A tryptophan, set in a helix beside glutamines, a glutamate and an isoleucine, was the most distinctive residue of this site on SarZ, an HTH-type transcriptional regulator from Bacillaceae. All structures and binding effects described here were computed, and none was measured.

Target sequence: MKNIDYTQICVCANLRKKTRVVTQLYDKLLQPTGLKITQYSMLANIAHQQSVSISRLGAILLLDQTTITRNINLLKQNGYVDLMRDPQDARTKIITLTDKGVEKLNEAAPIWQDIQERIINDIGIEKYEEFYETLKTIQKIIKSYDEE

Starting binder, 71 residues: ETKREQKERLEREFEEFLERYAERFEEIEEKFEETGDEELFRKEFKRAYFYMKFRASGFRFRFWLVDKALQ

Co-folded model of the target and the binder:
């Protein structure tokens, strides 16, 4: 492989750099909604589950307990989510969307979809599908190391 | 899985989604018939409708993606 820039071949470094710039783009384009992409993603995942524990949501989002708890408290401060104690286990807190949260999510969803379609159209559907499959493969590889 | 098989699976998921929400709305209506609590009915119906609306937007995007892949 001639002309490889070895400062650019690290898998981890490339992912971190590309994640940073893609996040910045989504945050910019989502500005009319008042949500960052991470907030949109958390609200959307909560809506998909309808109700979900903090620990379960952290597992879904691949976030540690401290990080997910901090982000959920911020969403609560904004009035988008409620927390309640699980009637079956008082140590577990269940997240649900408030009416304000669901309404904000419905406002943001078409804007998010337009962004997705524009980016996928620019990349091309075939390259997007290859990229998506590569991300799934990376996750499977990482899981195999955890079994050691 | 072929692109056609992916679309067929998505169509089945969408049908299951529609059935699940039809059942939820029936439950809300039955509760109203049993209790007569109009305020609770309106609140639960609005909430279920807005959740369904958001979930449907996800299906619209997923269908767009699958249709794009079948071009």
């Amino acid at each position: 492989m001639k002309n490889i820039d070895y400062t650019q071949i690290c898998v981890c470094a490339n992912l971190r750099k590309k994640t940073r710039v893609v996040t910045q783009l989504y945050d910019k384009l989502l500005q009319p909604t008042g949500l960052k992409i991470t907030q949109y993603s958390m609200l959307a995942n909560i809506a998909h589950q309808q109700s979900v524990s903090i620990s379960r949501l952290g597992a879904i989002l691949l976030l540690d307990q401290t990080t997910i708890t901090r982000n959920i408290n911020l969403l609560k401060q904004n009035g988008y989510v409620d927390l309640m104690r699980d009637p079956q286990d008082a140590r577990t807190k269940i997240i649900t969307l408030t009416d304000k949260g669901v309404e904000k999510l419905n406002e943001a969803a078409p804007i998010w979809q337009d962004i997705q379609e524009r980016i996928i159209n620019d990349i091309g559907i075939e390259k997007y599908e290859e990229f998506y499959e590569t991300l799934k493969t990376i996750q499977k590889i990482i899981k195999s190391y955890d079994e050691e | 899985e072929t692109k056609r098989e992916q679309k067929e699976r998505l169509e089945r998921e969408f049908e299951e989604f529609l059935e699940r929400y039809a059942e939820r709305f029936e439950e809300i209506e039955e509760k109203f018939e049993e209790t007569g609590d109009e305020e609770l009915f309106r609140k639960e119906f609005k909430r279920a409708y807005f959740y369904m609306k958001f979930r449907a937007s996800g299906f619209r995007f997923r269908f767009w993606l699958v249709d794009k892949a079948l071009q």

The binder laid its second helix across the site, with Phe61 against that tryptophan, the target's Trp112. Substitutions always refer to the binder. Each mutant was built on and compared with the reference, the best design up to that point.

## Mutant 1

K46F+F50Y+Y51R+F61R versus the reference: predicted binding favored the reference by far. Lys46 had paired with the target's Glu103, Phe50 and Tyr51 had packed around its Val102, and Phe61 had covered its Trp112 and Ile120. Losing a salt bridge while putting charges in place of rings may have been too much, but the mutant had no reliable placement to show which change mattered.

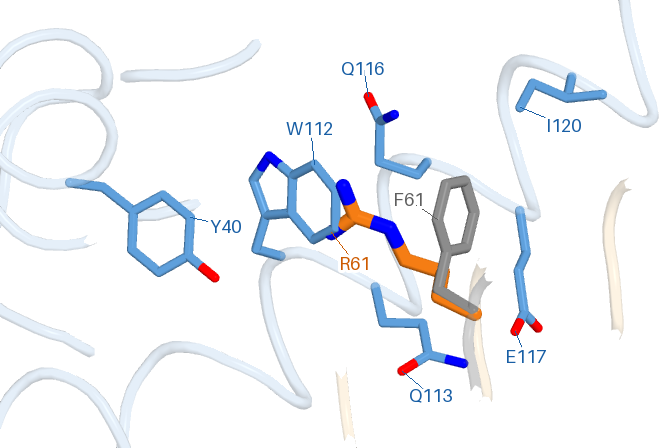
F61R overlaid on the reference pose near Trp112 and Ile120, with the old side chain gray, the new one orange and target residues blue. In every panel, a dashed line is a polar contact in that particular model; the discussion ignores those that don't recur across predictions.

## Mutant 2

What F54V+F61I did was sharply reduce predicted binding. Phe54 had rested against the target's Ala44, Ala47, Leu105 and Ala109, and Phe61 against its Trp112. No dependable complex emerged. Valine and isoleucine are hydrophobic too, but probably lacked the reach of the rings, and their branching suits a helix less well.

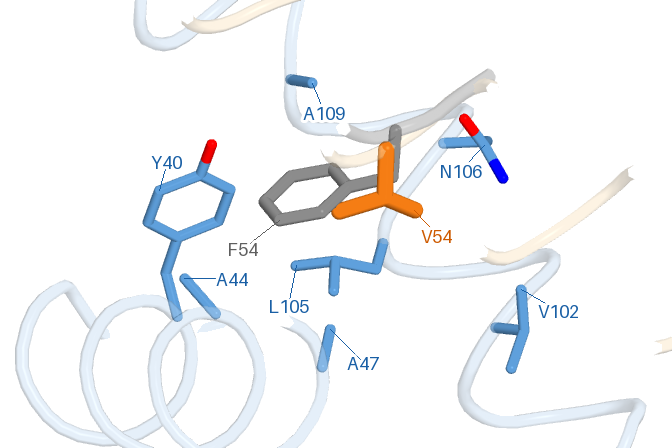
F54V overlaid on the reference pose, among the target's Ala44, Ala47, Leu105 and Ala109.

## Mutant 3

The binder was changed by F50Q+Y51R+R55K+W64F, and a large impairment of predicted binding followed. Phe50 and Tyr51 had shared the target's Val102, Arg55 had only grazed the target, and Trp64 had lain on its Glu117, Ile120 and Asn121. Aromatic surface was lost at both ends of the helix, though the uncertain pose left the cause open.

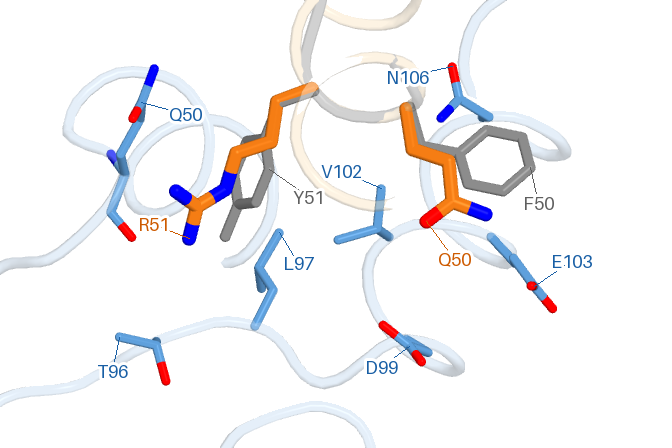
Y51R+F50Q overlaid on the reference pose, near the target's Leu97, Asp99 and Val102.

## Mutant 4

Between R47Q+S57N and the reference, the predicted advantage went to the reference. Arg47 had formed a salt bridge with the target's Asp99 and a hydrogen bond to its Leu97 backbone, while Ser57 made little contact. Neutral glutamine cannot keep a salt bridge, a plausible cost, although the mutant could not be placed with confidence.

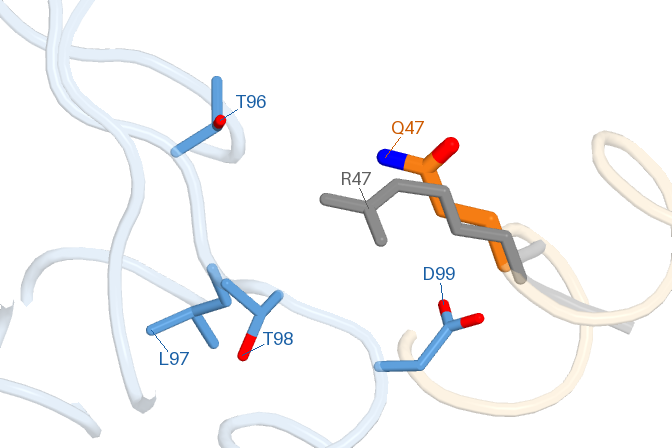
R47Q overlaid on the reference pose, beside the target's Leu97 and Asp99.

## Mutant 5

F61H boosted predicted binding and became the reference. His61 kept the packing on the target's Trp112, gave up Glu117 and Ile120, and hydrogen-bonded to Gln113 and Gln116. A ring with polar nitrogens seemed to suit a surface that is both aromatic and rich in amides. The binder's Tyr51 also gained a hydrogen bond to the target's Leu97 backbone.

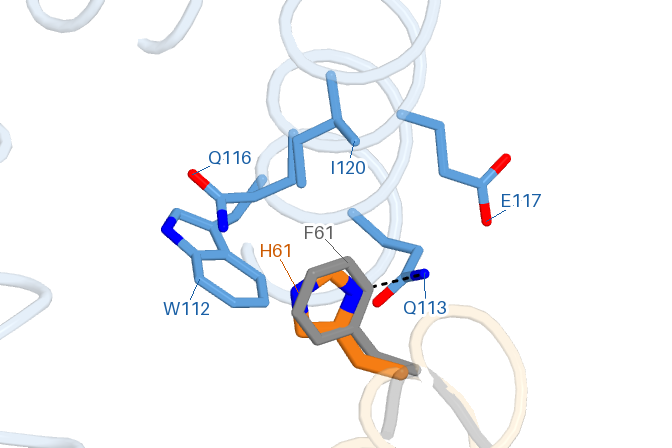
F61H with the target's Trp112, Gln113 and Gln116.

## Mutant 6

The next change was K53R+F54Y+R55H+L65E. What followed was much weaker predicted binding, with no trustworthy pose. Lys53 had leaned on the target's Asn106, and Arg55 had been marginal. The likelier costs were a hydroxyl added to Phe54, in the largely nonpolar pocket by the target's Leu105, and a charge replacing Leu65, which had packed on its Ile120 and Tyr128.

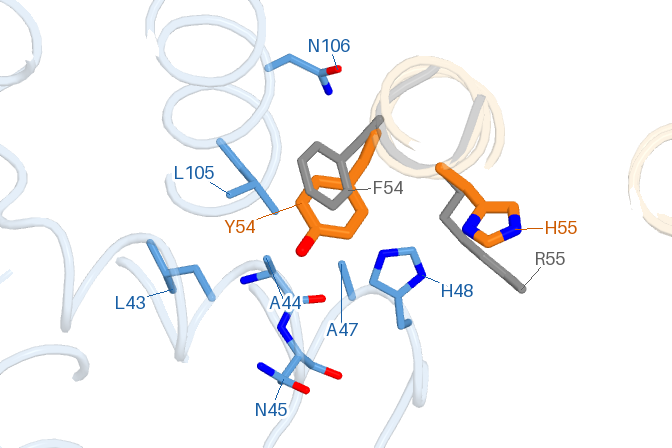
F54Y+R55H overlaid on the reference pose, near the target's Ala44, His48 and Leu105.

## Mutant 7

S57R versus the reference: the reference had the advantage in predicted binding. Serine had scarcely met the target, whereas arginine packed on its Ala109 and Pro110. However, the binder's Tyr51 lost its hydrogen bond to Leu97, and His61 its packing on Gln116. The long side chain may have nudged the helix away from better contacts.

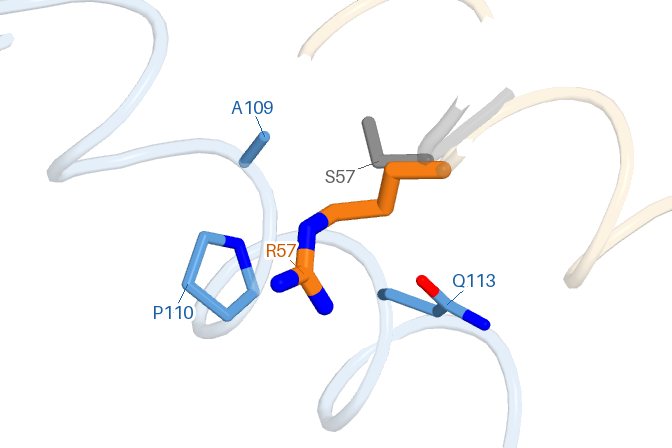
S57R beside the target's Ala109, Pro110 and Gln113.

## Mutant 8

R42K+S57A+H61F+W64F cut predicted binding heavily. Positions 42 and 57 made little or no contact before or after. Phe61 regained the target's Ile120 but gave up histidine's hydrogen bonds, and Phe64 no longer reached its Asn121. The binder's Tyr51 hydrogen bond and Lys53 packing also disappeared. These small losses may have added up.

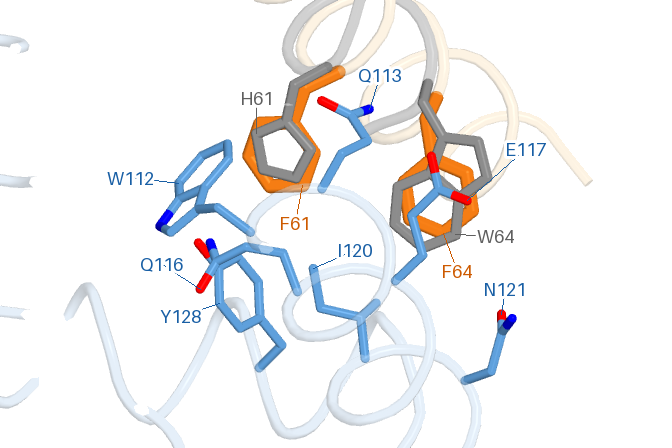
H61F+W64F against the target's Trp112, Glu117, Ile120 and Asn121.

## Mutant 9

The binder received W64S+L65M, and a severe impairment of predicted binding followed. Trp64 and Leu65 had together covered the target's Ile120. Methionine is a modest change from leucine, so shrinking the indole to a serine was the stronger suspect, but no credible complex was available to confirm it.

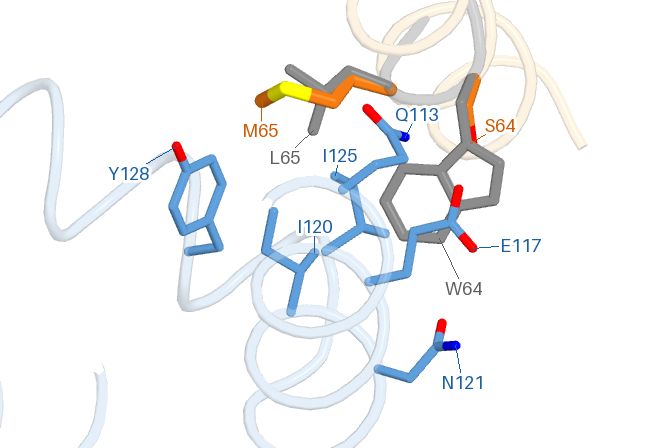
L65M+W64S overlaid on the reference pose, near the target's Ile120, Asn121 and Tyr128.

## Mutant 10

Against R47N+F54Y+S57Y+W64K, the reference held a wide advantage in predicted binding. The mutant, whose placement was unresolved, removed the charge that paired with the target's Asp99 and the ring that covered its Ile120. It also brought a hydroxyl to the Leu105 pocket and bulk to the binder's position 57. Any of these could have contributed.

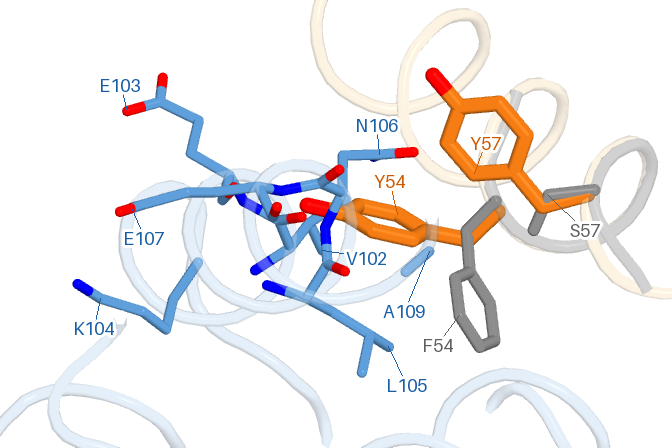
F54Y+S57Y overlaid on the reference pose, near the target's Leu105, Asn106 and Ala109.

## Mutant 11

What F50D+H61F did was raise predicted binding, and both substitutions were carried forward. Phe61 traded histidine's hydrogen bonds for renewed packing on the target's Glu117 and Ile120. The binder's Leu65 reached Ile125, while Tyr51 lost its bond to Leu97. Asp50 kept the packing on the target's Val102 and the backbone hydrogen bond to Asn106, but sat near the like charge of Glu103.

This design differed from the start only by F50D, yet surpassed a mutant that had already beaten the start. That pointed to Asp50 as beneficial, although its contacts did not explain why.

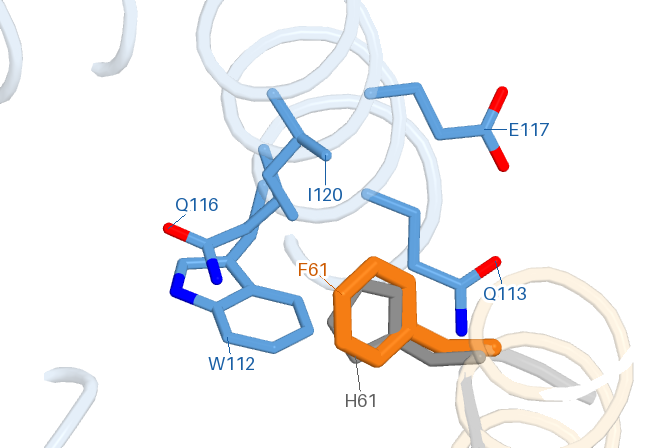
H61F with the target's Trp112, Glu117 and Ile120.

## Mutant 12

The binder was changed by G58N, with essentially no net effect on predicted binding. Glycine had brushed the target's Gln113, and asparagine packed on its His48, while the binder's Leu65 slipped off Ile125. The position apparently had room for a modest polar side chain. The reference was retained.

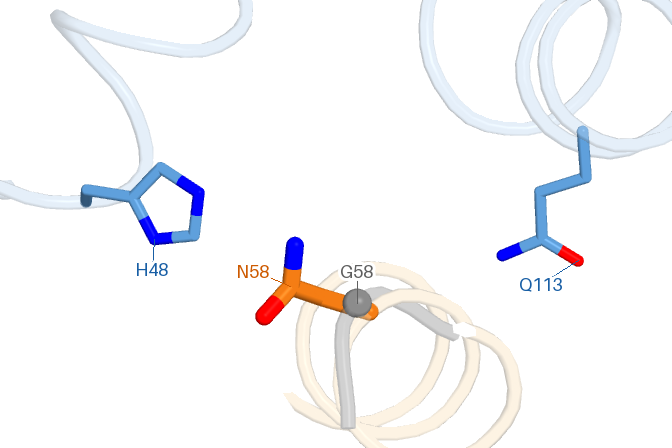
G58N with the target's His48 and Gln113.

## Mutant 13

R47I+F54W+K68M+A69S versus the reference: a large predicted advantage to the reference. Isoleucine could not replace Arg47's salt bridge to the target's Asp99, nor methionine Lys68's hydrogen bond to its Asn121, and Ala69 had been peripheral. Tryptophan may also have overfilled the pocket that held Phe54, but the pose was too uncertain to tell.

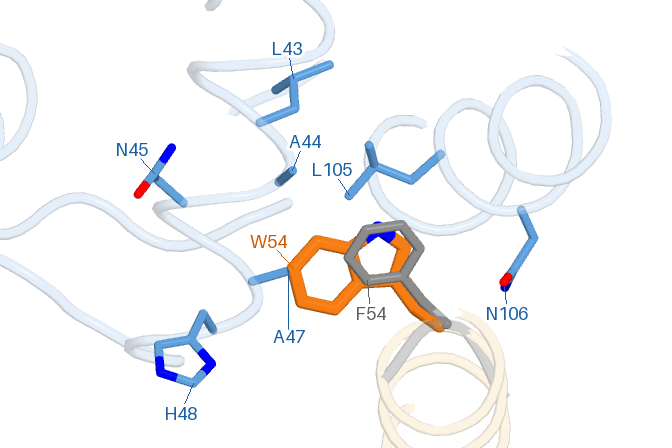
F54W overlaid on the reference pose, near the target's Ala44, Ala47 and Leu105.

## Mutant 14

R60Q alone reduced predicted binding steeply. Arg60 had hydrogen-bonded to the target's Gln113, whereas glutamine made no lasting contact and the binder adopted a different pose. Arginine's length and positive charge, near the target's acidic Glu117, may have helped hold the helix in register.

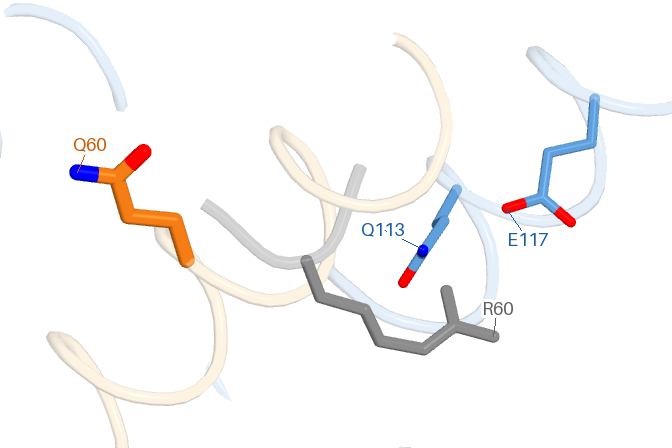
R60Q near the target's Gln113 and Glu117.

## Mutant 15

With K68L+A69K, predicted binding came out about the same, and the reference stayed. Leu68 kept the packing on the target's Ile125 but lost lysine's contact with Asn121, including the hydrogen bond. Lys69, replacing a peripheral alanine, packed on Ile125 and formed a salt bridge with Glu129. The changes may have offset each other, or both may have mattered little.

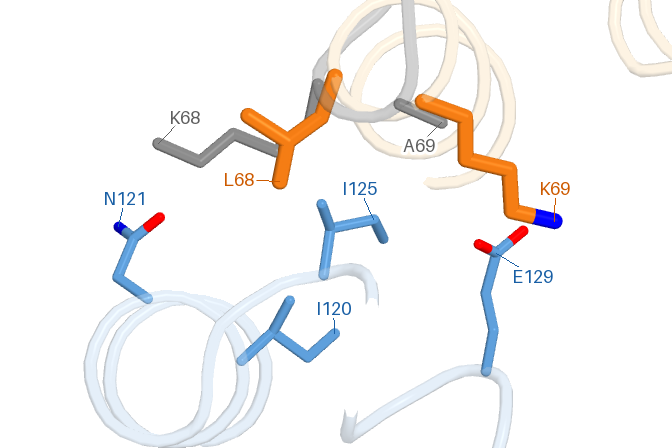
K68L+A69K with the target's Asn121, Ile125 and Glu129.

## Mutant 16

Between D50E+R55M+W64D+L65A and the reference, predicted binding strongly favored the reference. Glu50 lengthened an acid already near the target's Glu103, and Met55 replaced a marginal arginine. Probably more serious, W64D+L65A stripped the cover from the target's Ile120 and put a negative charge near its Glu117. No well-defined complex was obtained.

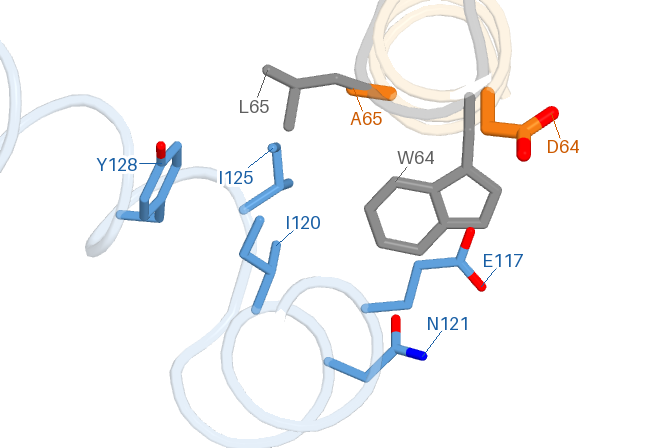
L65A+W64D overlaid on the reference pose, near the target's Glu117, Ile120 and Tyr128.

## Mutant 17

K3T left predicted binding roughly as it was and was not kept. Lys3, on the binder's first helix, had formed a salt bridge with the target's Glu129. Threonine made no persistent contact, and the binder's Leu65 lost Ile125. Ion pairs at an interface's edge compete with water, which may explain why this one was dispensable.

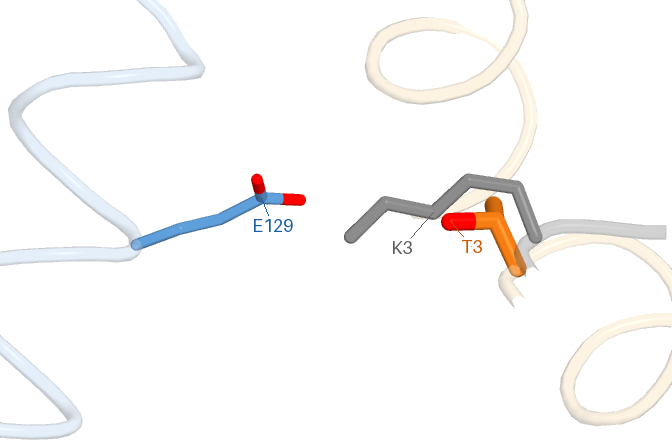
K3T near the target's Glu129.

## Mutant 18

The binder was changed by Y51R+R55Y+G58S+K68L. Predicted binding was enhanced, and all four substitutions were kept. Arg51 preserved tyrosine's packing on the target's Val102, adding a salt bridge to Asp99 and a hydrogen bond to the Leu97 backbone. Tyr55, replacing a loosely engaged arginine, packed on the target's Ala47 and hydrogen-bonded to its backbone. Ser58 remained marginal, and Leu68 kept Ile125 but not Asn121.

Elsewhere, the binder's Arg47 packed on Asp99 but released Leu97, and Ala69 packed on Ile125. Tyr21 lost its hydrogen bond to the target's Gln50, and Asp50 left Val102. No substitution could be credited alone. Y51R had also appeared in mutants 1 and 3, so its context evidently mattered; here, Tyr55 may have taken over the contact with Ala47 that Tyr51 vacated.

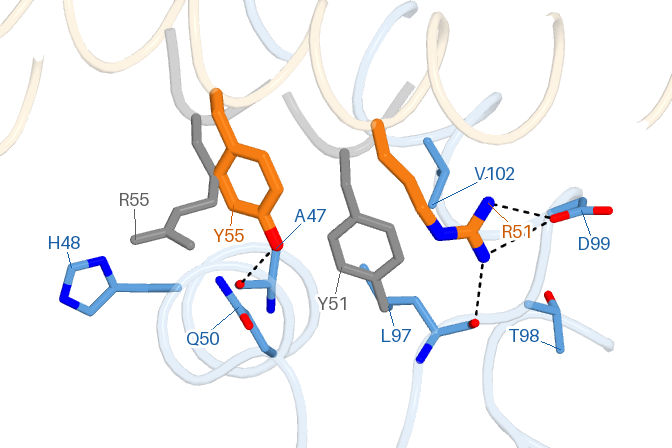
Y51R+R55Y with the target's Ala47, Leu97, Asp99 and Val102.

## What the target wants

Mutant 18 was the best design overall. It carried F50D+Y51R+R55Y+G58S+K68L relative to the start, with a confidently modelled interface and far better predicted binding.

Final binder: ETKREQKERLEREFEEFLERYAERFEEIEEKFEETGDEELFRKEFKRAYDRMKFYASSFRFRFWLVDLALQ

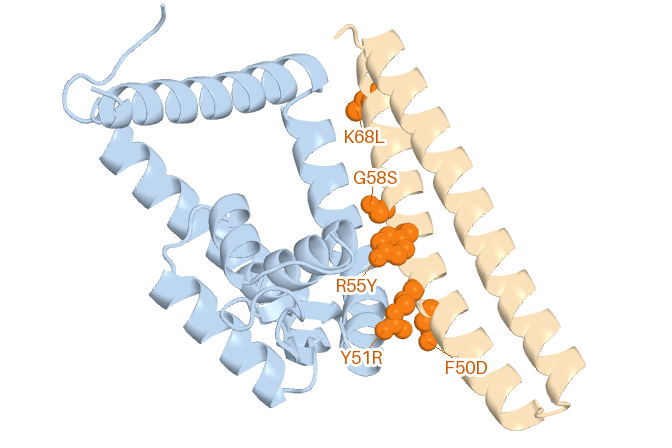
The final complex, with the target pale blue, the binder pale orange and side chains that differ from the start as orange spheres.

The predictions favored a helix with rings at binder positions 54, 61 and 64. Phe54 filled the pocket by the target's Ala44, Ala47 and Leu105, phenylalanine or histidine at 61 met Trp112, and Trp64 covered Ile120 alongside Leu65. Every mutant that replaced Phe54, Trp64 or Leu65 fared far worse, although each carried other substitutions too.

Around those rings, the predictions favored Arg60 facing the target's Gln113 and Glu117, the clearest requirement shown by a single substitution. They also favored arginines at binder positions 47 and 51 toward the target's Asp99, with Tyr55 on its Ala47, though the evidence came from combinations. Aspartate was preferred to phenylalanine at 50, for unclear reasons. Binder positions 3, 58, 68 and 69 appeared more forgiving.

The changes the predictions argued against were shortening and neutralizing Arg60, adding bulk at 57, resizing Phe54 or making it polar, and putting small or charged side chains over the target's Ile120.